Our target was the endoribonuclease YbeY from Ruegeria sp.

Target sequence: MILDVVIEDARWDAAALEKQAQEAVSATLAYLELEDEDWEVTVLGCDDARIADLNAEFREKPKPTNVLSWPAQELAAAQDGGQPTPPEVDFMGDAALGDIAISYDTCVKEANLAHKSREDHVRHLLVHGTLHLLGYDHIRDGDATIMETLEVGILGKLGIPDPYIIEDGP

Starting minibinder sequence: GFAVYVGPPPETRRRPTEEERAEQVARSKTPAFIKKYFRFRLNLLRARLQLRLARAIASGASEARIRRIRRRLAITEFLLRLLA

Backbone model:
Amino acid sequence: MILDVVIEDARWDAAALEKQAQEAVSATLAYLELEDEDWEVTVLGCDDARIADLNAEFREKPKPTNVLSWPAQELAAAQDGGQPTPPEVDFMGDAALGDIAISYDTCVKEANLAHKSREDHVRHLLVHGTLHLLGYDHIRDGDATIMETLEVGILGKLGIPDPYIIEDGP
Amino acid sequence: GFAVYVGPPPETRRRPTEEERAEQVARSKTPAFIKKYFRFRLNLLRARLQLRLARAIASGASEARIRRIRRRLAITEFLLRLLA
């Protein structure tokens, strides 16, 4: 796996974000048994102003958000709850999975409100974004069940508590 | 069409409806959307290739590796000019 981190907001500690992204992306690929290729992921460390502009441009929602993901390949299953198509190296030899933008301001706010460490929250968001790059989604009910189950499992490997806790059972 | 995905909501936000998603998907199939999608991704690729080039030079990487990075960068810059 090859990770590139591009810093646009200097409040991001480049070494810390790189470490957290390396952990999150590697754990996701390992859990899905996608370690047979040097898949490439780019992480853009930005601020609320930048991510609000991107959200407006690509989703017509002119407001900040925590992360945005741009898959390199259309991998999502056609049927609700279906298995995404495995990623492929393209005919040019490019093994890109896609790009993830993450906002400093929103990450800090959400971590504080949820009483989570910033490291755990950033790693959660990057696991979530990486799953999107791999074609997982959470709009249709079957898709959401699969993605949430994978997300919890991957976060468990990272030692991060289940962010979707329903405290019903053991 | 290519879709741009958001992160998980704080626990209070609802998921988009199927109608809202269908509208986003339809827009993502237009040539204008595809052009700006690729432009954004190519700008990021350009930035990361510049970083890889700087690191390769600083670490004394082989001339062959440096030429490969420069070639990818030149192709990326050419494609960005076509999408301008």
């Amino acid at each position: 796996m090859i990770l590139d981190v591009v810093i646009e907001d200097a409040r991001w500690d480049a070494a810390a974000l790189e470490k957290q992204a390396q952990e999150a992306v590697s754990a996701t690929l390992a859990y899905l048994e996608l370690e047979d290729e040097d898949w490439e992921v780019t992480v853009l460390g930005c601020d609320d102003a930048r991510i609000a502009d991107l959200n407006a441009e690509f989703r017509e929602k002119p407001k900040p958000t925590n992360v945005l993901s741009w898959p390199a390949q259309e991998l999502a299953a056609a049927q609700d709850g279906g298995q995404p198509t495995p990623p492929e190296v393209d005919f040019m030899g490019d093994a890109a999975l896609g790009d993830i933008a993450i906002s400093y301001d929103t990450c800090v706010k959400e971590a504080n409100l949820a009483h989570k460490s910033r490291e755990d929250h950033v790693r959660h968001l990057l696991v979530h974004g990486t799953l999107h790059l791999l074609g997982y989604d959470h709009i249709r009910d079957g898709d959401a069940t699969i993605m949430e189950t994978l997300e919890v499992g991957i976060l468990g490997k990272l030692g991060i508590p289940d962010p979707y806790i329903i405290e019903d059972g053991p | 069409g290519f879709a741009v995905y958001v992160g998980p909501p704080p626990e209070t936000r609802r998921r988009p409806t199927e109608e809202e998603r269908a509208e986003q998907v339809a827009r993502s199939k237009t040539p204008a959307f595809i052009k700006k999608y690729f432009r954004f991704r190519l700008n990021l690729l350009r930035a990361r290739l510049q970083l890889r080039l700087a690191r390769a030079i600083a670490s004394g990487a082989s001339e062959a590796r440096i030429r490969r990075i420069r070639r990818r960068l030149a192709i990326t810059e050419f494609l960005l000019r076509l999408l301008a």

All structures and binding changes here were computed rather than measured, and reflect how a predictive model judged each variant's interface.

We began with A3V, and the binder was predicted to outperform the starting design, our first reference. Ala3, in the binder's opening loop, only grazed the target's Ser69 and Pro71, and valine did the same, so the contacts did not explain the gain. Val3 was carried forward in the new reference.

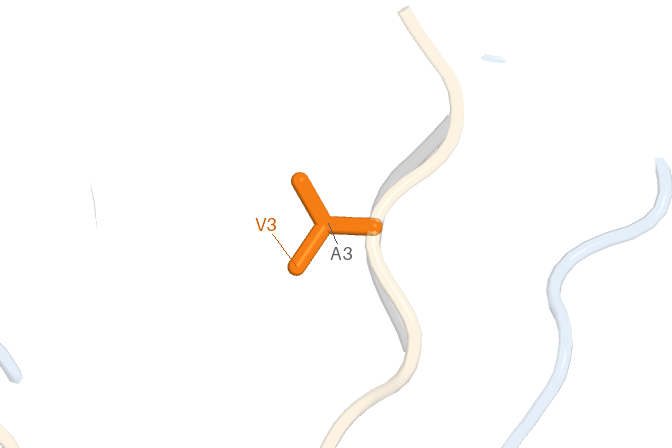
A3V, with no target residue near enough to draw; close-ups show the old side chain in gray, the new in orange and target residues in blue. Each close-up shows one of several predicted models, with close polar atoms joined by dashes; the description keeps to bonds found in a majority of the models.

The R48A variant was a better predicted binder than the reference. Arg48, in the binder's second helix, had lain against the target's Asp4 and Thr42, with salt bridges to Asp4 and Glu40 and a hydrogen bond to Thr42. Alanine kept only a contact with Asp4. One inference is that fitting a bulky side chain against these strands cost more than the polar bonds repaid. Ala48 joined Val3 in the reference.

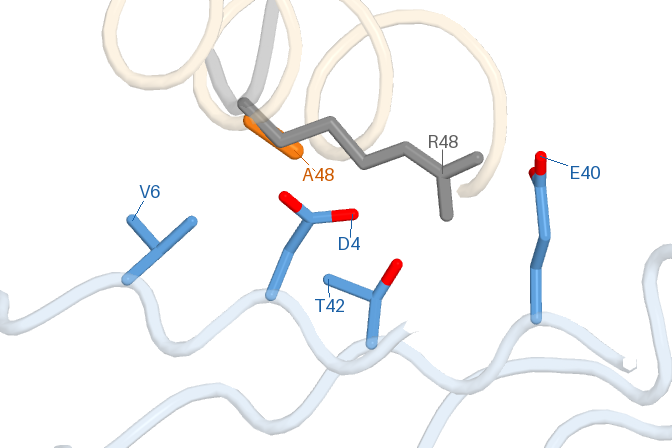
R48A beside the target's Asp4, Val6, Glu40 and Thr42.

Next came P16I, and predicted binding held. Proline and isoleucine both offered a nonpolar surface from the binder's loop to the target's Ile139, although the neighboring binder Arg15 lost contact with target His138. The reference kept Pro16.

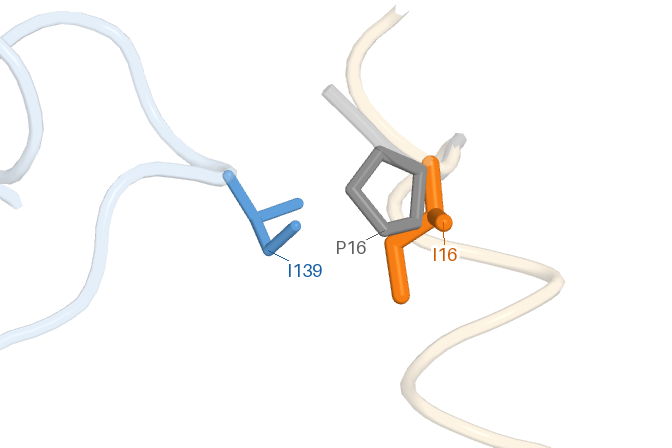
P16I beside the target's Ile139.

The takeaway for Y37H was that modelled binding held steady. Tyr37, in the binder's second helix, rested against the target's Phe58 and Trp70 and hydrogen-bonded to the backbone of Pro71. The smaller histidine ring kept all but the Phe58 contact. Elsewhere, binder Arg15 traded target His138 for a salt bridge with Glu148, and binder Val4 lost target Arg59. Tyr37 stayed.

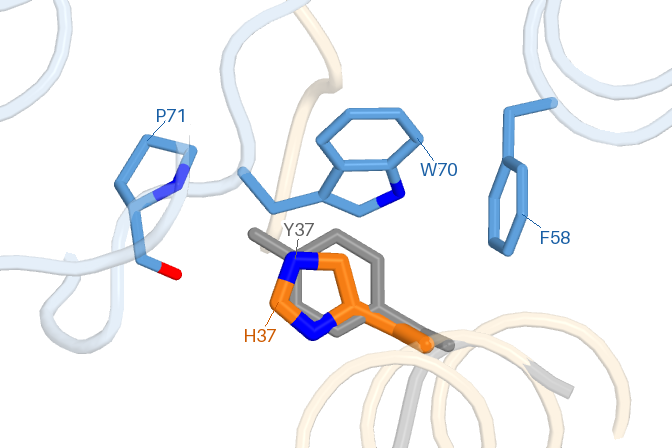
Y37H with the target's Phe58, Trp70 and Pro71.

Within the binder, P16L did not alter predicted affinity. Leucine met the target's Ile139 as proline had, and binder Arg15 again lost target His138. Taken with the isoleucine variant, this suggested that the loop did not depend on proline's rigid ring at this position. The reference was unchanged.

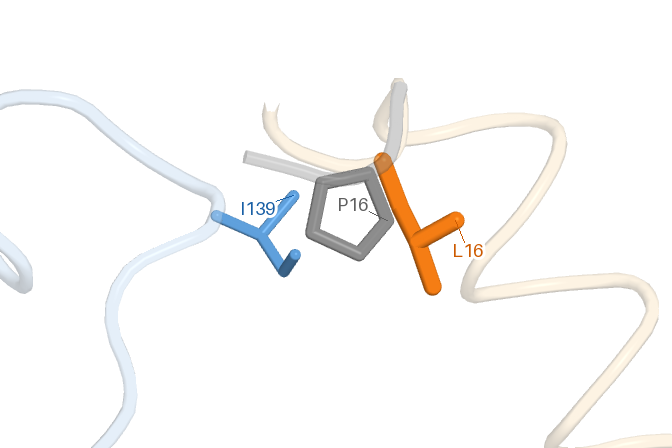
P16L next to the target's Ile139.

F33Y seemed to do nothing to computed binding. Either ring, projecting from the binder's second helix, leaned on the target's Phe58, and the added hydroxyl found no new partner. The edit was not kept.

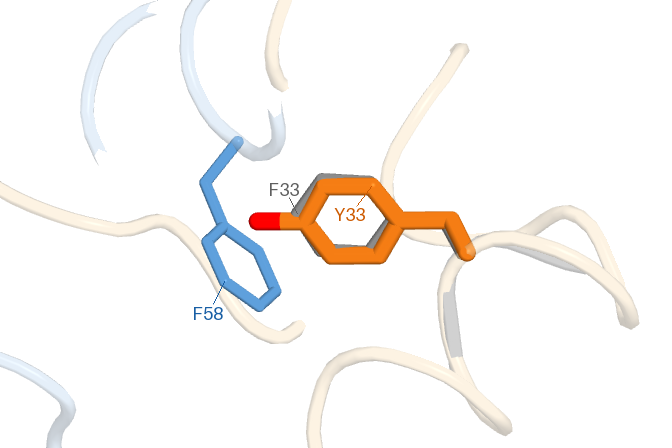
F33Y beside the target's Phe58.

We assessed R55Y, and the binder was predicted to perform like the reference. Arg55, in the binder's second helix, formed a salt bridge with the target's Glu18, whereas tyrosine made no lasting contact. That charge pair therefore appeared dispensable, though Arg55 remained.

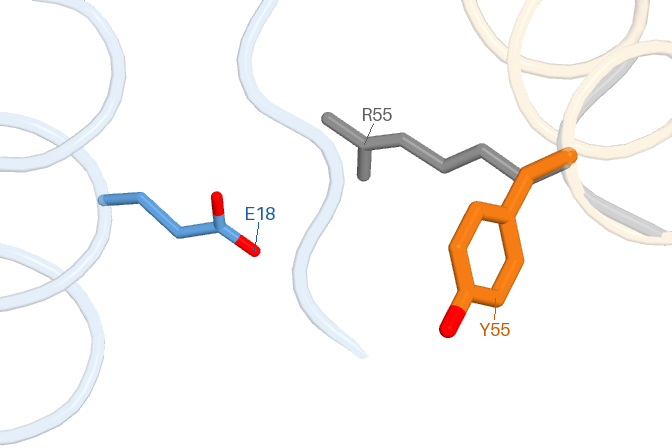
R55Y with the target's Glu18.

The F2Y variant was modelled to be as good a binder as the reference. Near the start of the binder's loop, Phe2 lay along the target's Gln73 and Glu74. Tyrosine kept only Glu74, and its hydroxyl gained no hydrogen bond despite these polar neighbors. Phe2 was retained.

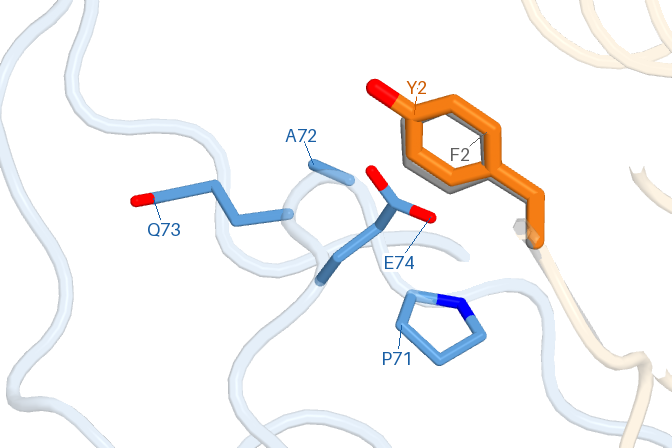
F2Y alongside the target's Pro71, Ala72, Gln73 and Glu74.

As for F40Y, predicted binding held. Phe40, in the binder's second helix, sat against a hydrophobic patch formed by the target's Leu54, Phe58 and Trp70. Tyrosine reached the same residues, suggesting that the patch accepted either aromatic ring. The reference kept Phe40.

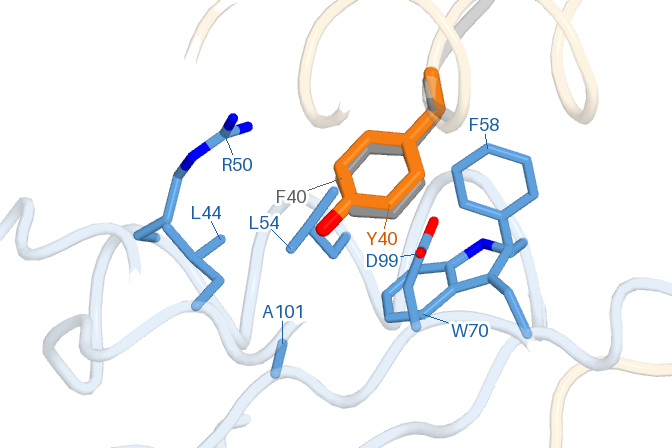
F40Y among target residues including Leu54, Phe58 and Trp70.

For F33S, the upshot was steady predicted binding. Serine gave up the contact that the binder's Phe33 had made with target Phe58, but the opening loop adjusted. Binder Phe2 left its resting place on target Gln73 and Glu74 for Phe58, and took over binder Gly1's backbone hydrogen bond to Glu74, while binder Val3 settled against target Pro71. One ring may thus have covered for another. The edit was not carried forward.

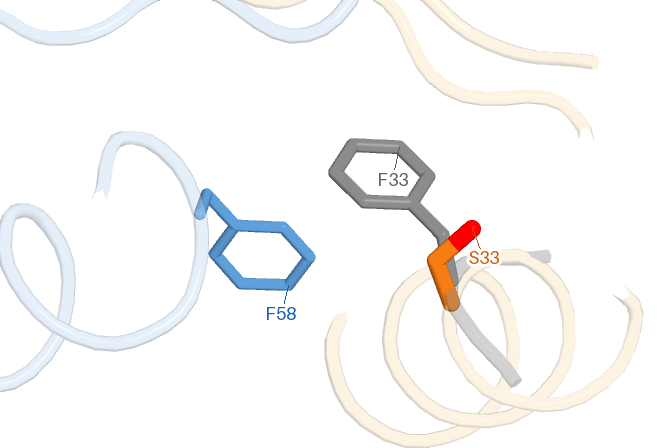
F33S next to the target's Phe58.

The L51V edit left the binder's expected affinity about the same. Leu51, in its second helix, touched Val6 on a strand of the target, and the shorter valine made no lasting contact, so this packing appeared dispensable. Binder Leu44 and Ala47 also lay against target Val6, which may have softened the loss. Leu51 stayed.

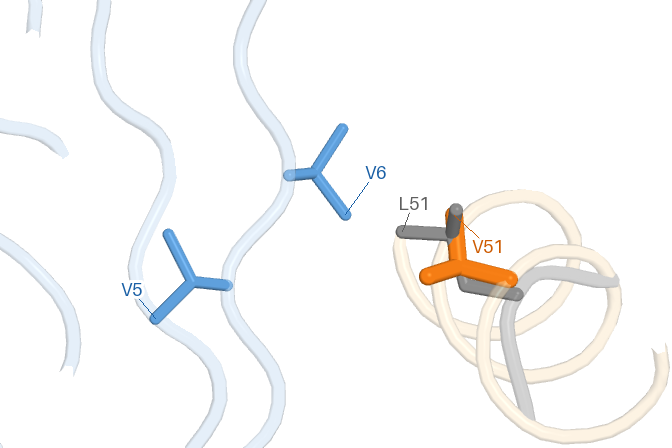
L51V beside the target's Val5 and Val6.

L44M seemed to make no difference to computed binding. In the binder's second helix, methionine met the same target residues as leucine: Val6, Thr42, Asp99 and the target's own Leu44. Being flexible, nonpolar and similar in size, it could plausibly fill the same space. Elsewhere, binder Arg15 gained a salt bridge with target Glu148. The edit was not kept.

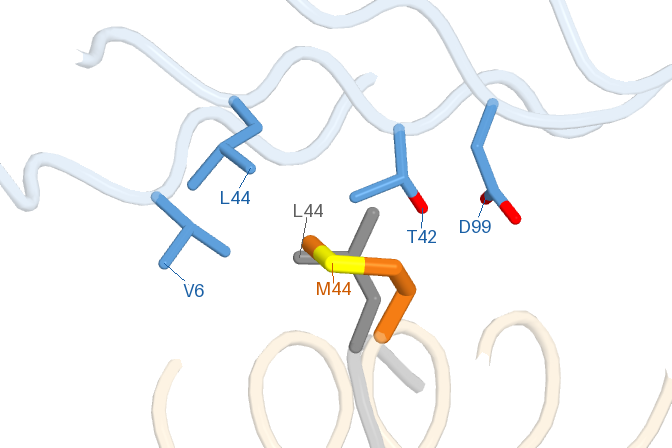
L44M among the target's Val6, Thr42, Leu44 and Asp99.

When we assessed R15L, the binder was predicted to perform like the reference. Arg15, in the binder's loop, rested on target His138 and formed a salt bridge with target Asp141. Uncharged leucine kept the first contact and lost the second, suggesting that a positive charge was not needed here. Arg15 remained.

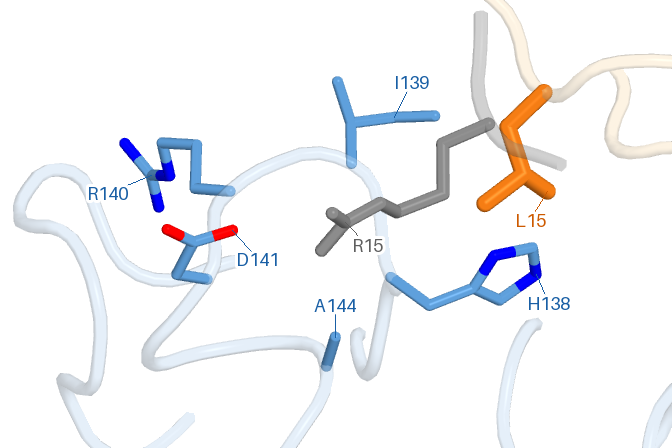
R15L near target residues including His138 and Asp141.

The R13D variant was modelled to be as good a binder as the reference. Arg13, in the same binder loop, had formed a salt bridge with target Glu148 and lain against Tyr164, whereas the short, negatively charged aspartate only brushed target Lys63. Binder Arg52 also lost its salt bridge to target Glu40. Since even reversing the charge was tolerated, these contacts probably contributed little on balance. Arg13 stayed.

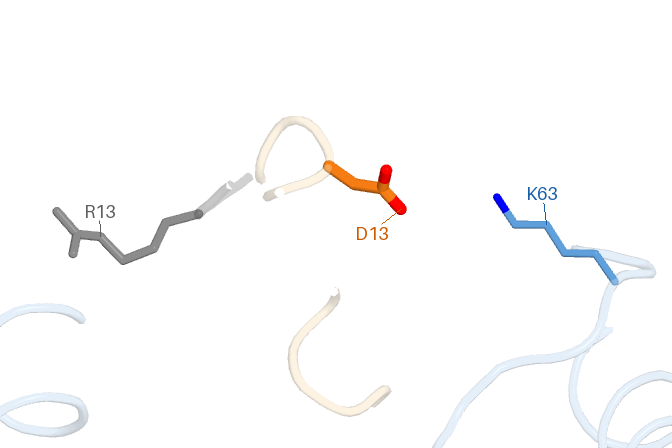
R13D near the target's Lys63, with the old binder superimposed on the new pose.

Turning to K36I, predicted binding held. Lys36, in the binder's second helix, contacted the target's Glu57 and Phe58 and hydrogen-bonded to the Glu57 backbone. Isoleucine preserved the packing without the bond, so the hydrocarbon part of lysine may have been enough. Binder Phe2 also lost its packing with target Gln73 and Glu74, and binder Val4 with target Arg59. The reference kept Lys36.

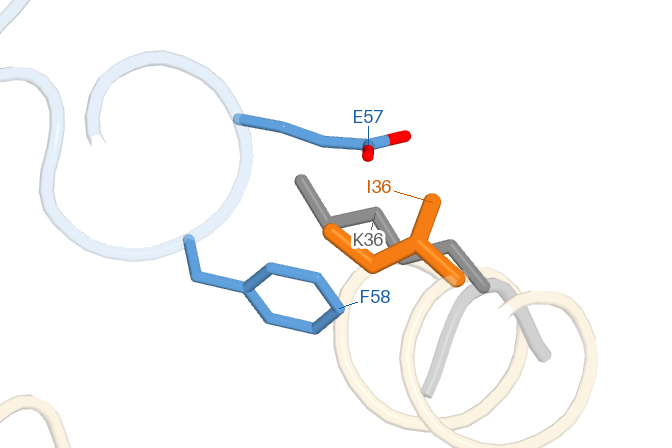
K36I with the target's Glu57 and Phe58.

The takeaway for A48L was that predicted binding deteriorated, falling far below the reference. Where the binder's Ala48 touched only target Asp4, leucine also reached target Val6. Away in the binder's loop, Phe2 lost target Gln73 and Glu74, the binder's own Val6 lost target Leu68, and its Val4 gained a backbone hydrogen bond to target Arg59. Since both arginine and leucine fared worse than alanine, bulk here probably disturbed how the second helix sat, and perhaps the loop with it. Ala48 was retained.

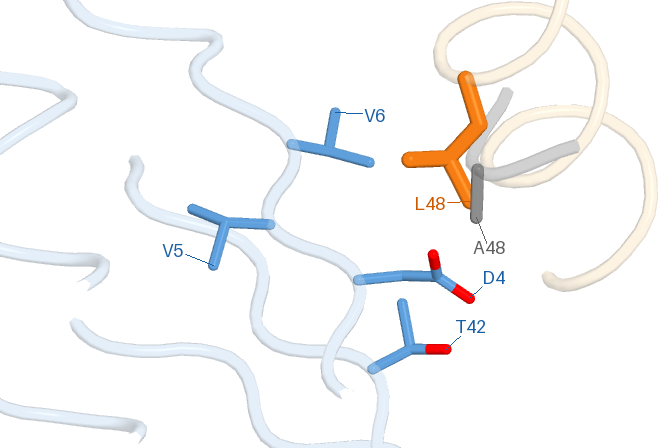
A48L beside the target's Asp4, Val5, Val6 and Thr42.

Within the binder, Y37F did not alter modelled affinity. Without its hydroxyl, this second-helix ring lost the hydrogen bond to the target's Pro71 backbone. It also left target Phe58, and lay against Trp70 and Pro71. Packing against target Trp70 was common to every ring tried here, and may have been what mattered. The reference kept tyrosine.

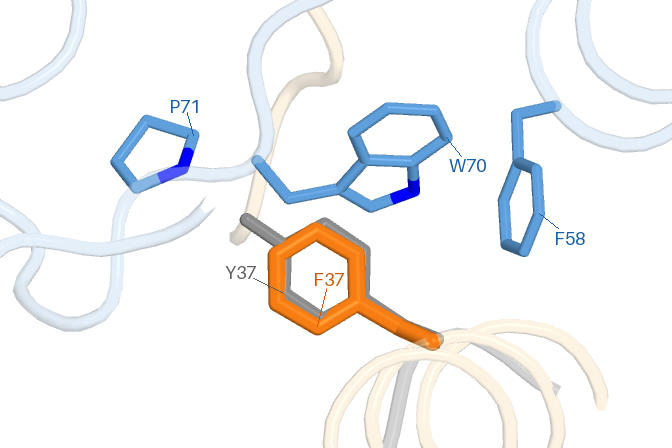
Y37F with the target's Phe58, Trp70 and Pro71.

Y5F seemed to do nothing to predicted binding. Either ring in the binder's loop contacted the target's Pro71, His132 and Asp137, and the hydrogen bond between this residue's backbone and that of target Ser69 persisted, although binder Val6 lost target Leu68. The hydroxyl thus appeared unnecessary, but Tyr5 was retained.

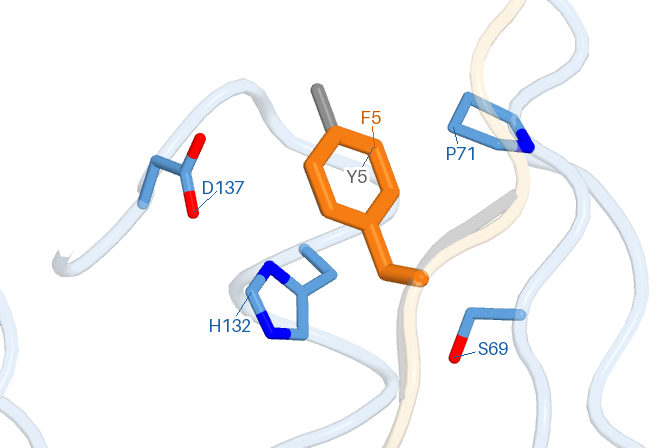
Y5F with the target's Ser69, Pro71, His132 and Asp137.

The best design overall was A3V+R48A, with a confidently modelled interface and far better predicted binding than the start.

Final sequence: GFVVYVGPPPETRRRPTEEERAEQVARSKTPAFIKKYFRFRLNLLRAALQLRLARAIASGASEARIRRIRRRLAITEFLLRLLA

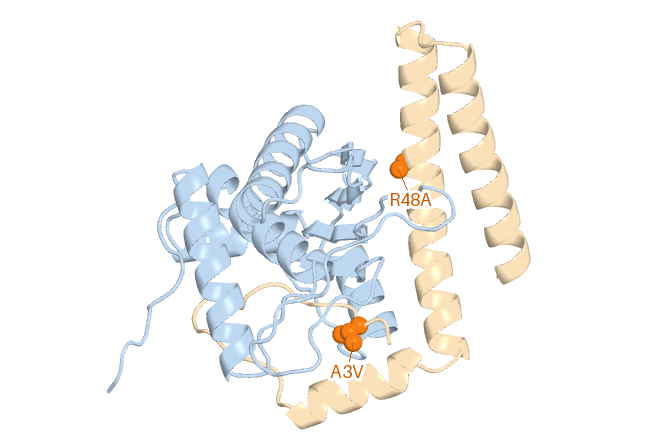
The final complex, with the target pale blue, the binder pale orange and the side chains changed by A3V+R48A as orange spheres.

So what did this target want? The predictions favored a binder loop with valine rather than alanine at position 3. In the best model, that loop laid Val4, Tyr5 and Val6 against the target and made backbone hydrogen bonds to the target's Asn66, Val67 and Ser69. In the binder's second helix, the predictions were consistent with rings at 37 and 40 against target Trp70 and a nonpolar side chain at 44. Added hydroxyls brought no predicted gain, and the salt bridges from binder positions 13, 15 and 55 appeared individually dispensable. Above all, the predictions favored a small side chain at binder position 48, facing target Asp4, where bulk, whether charged or nonpolar, was the thing to avoid.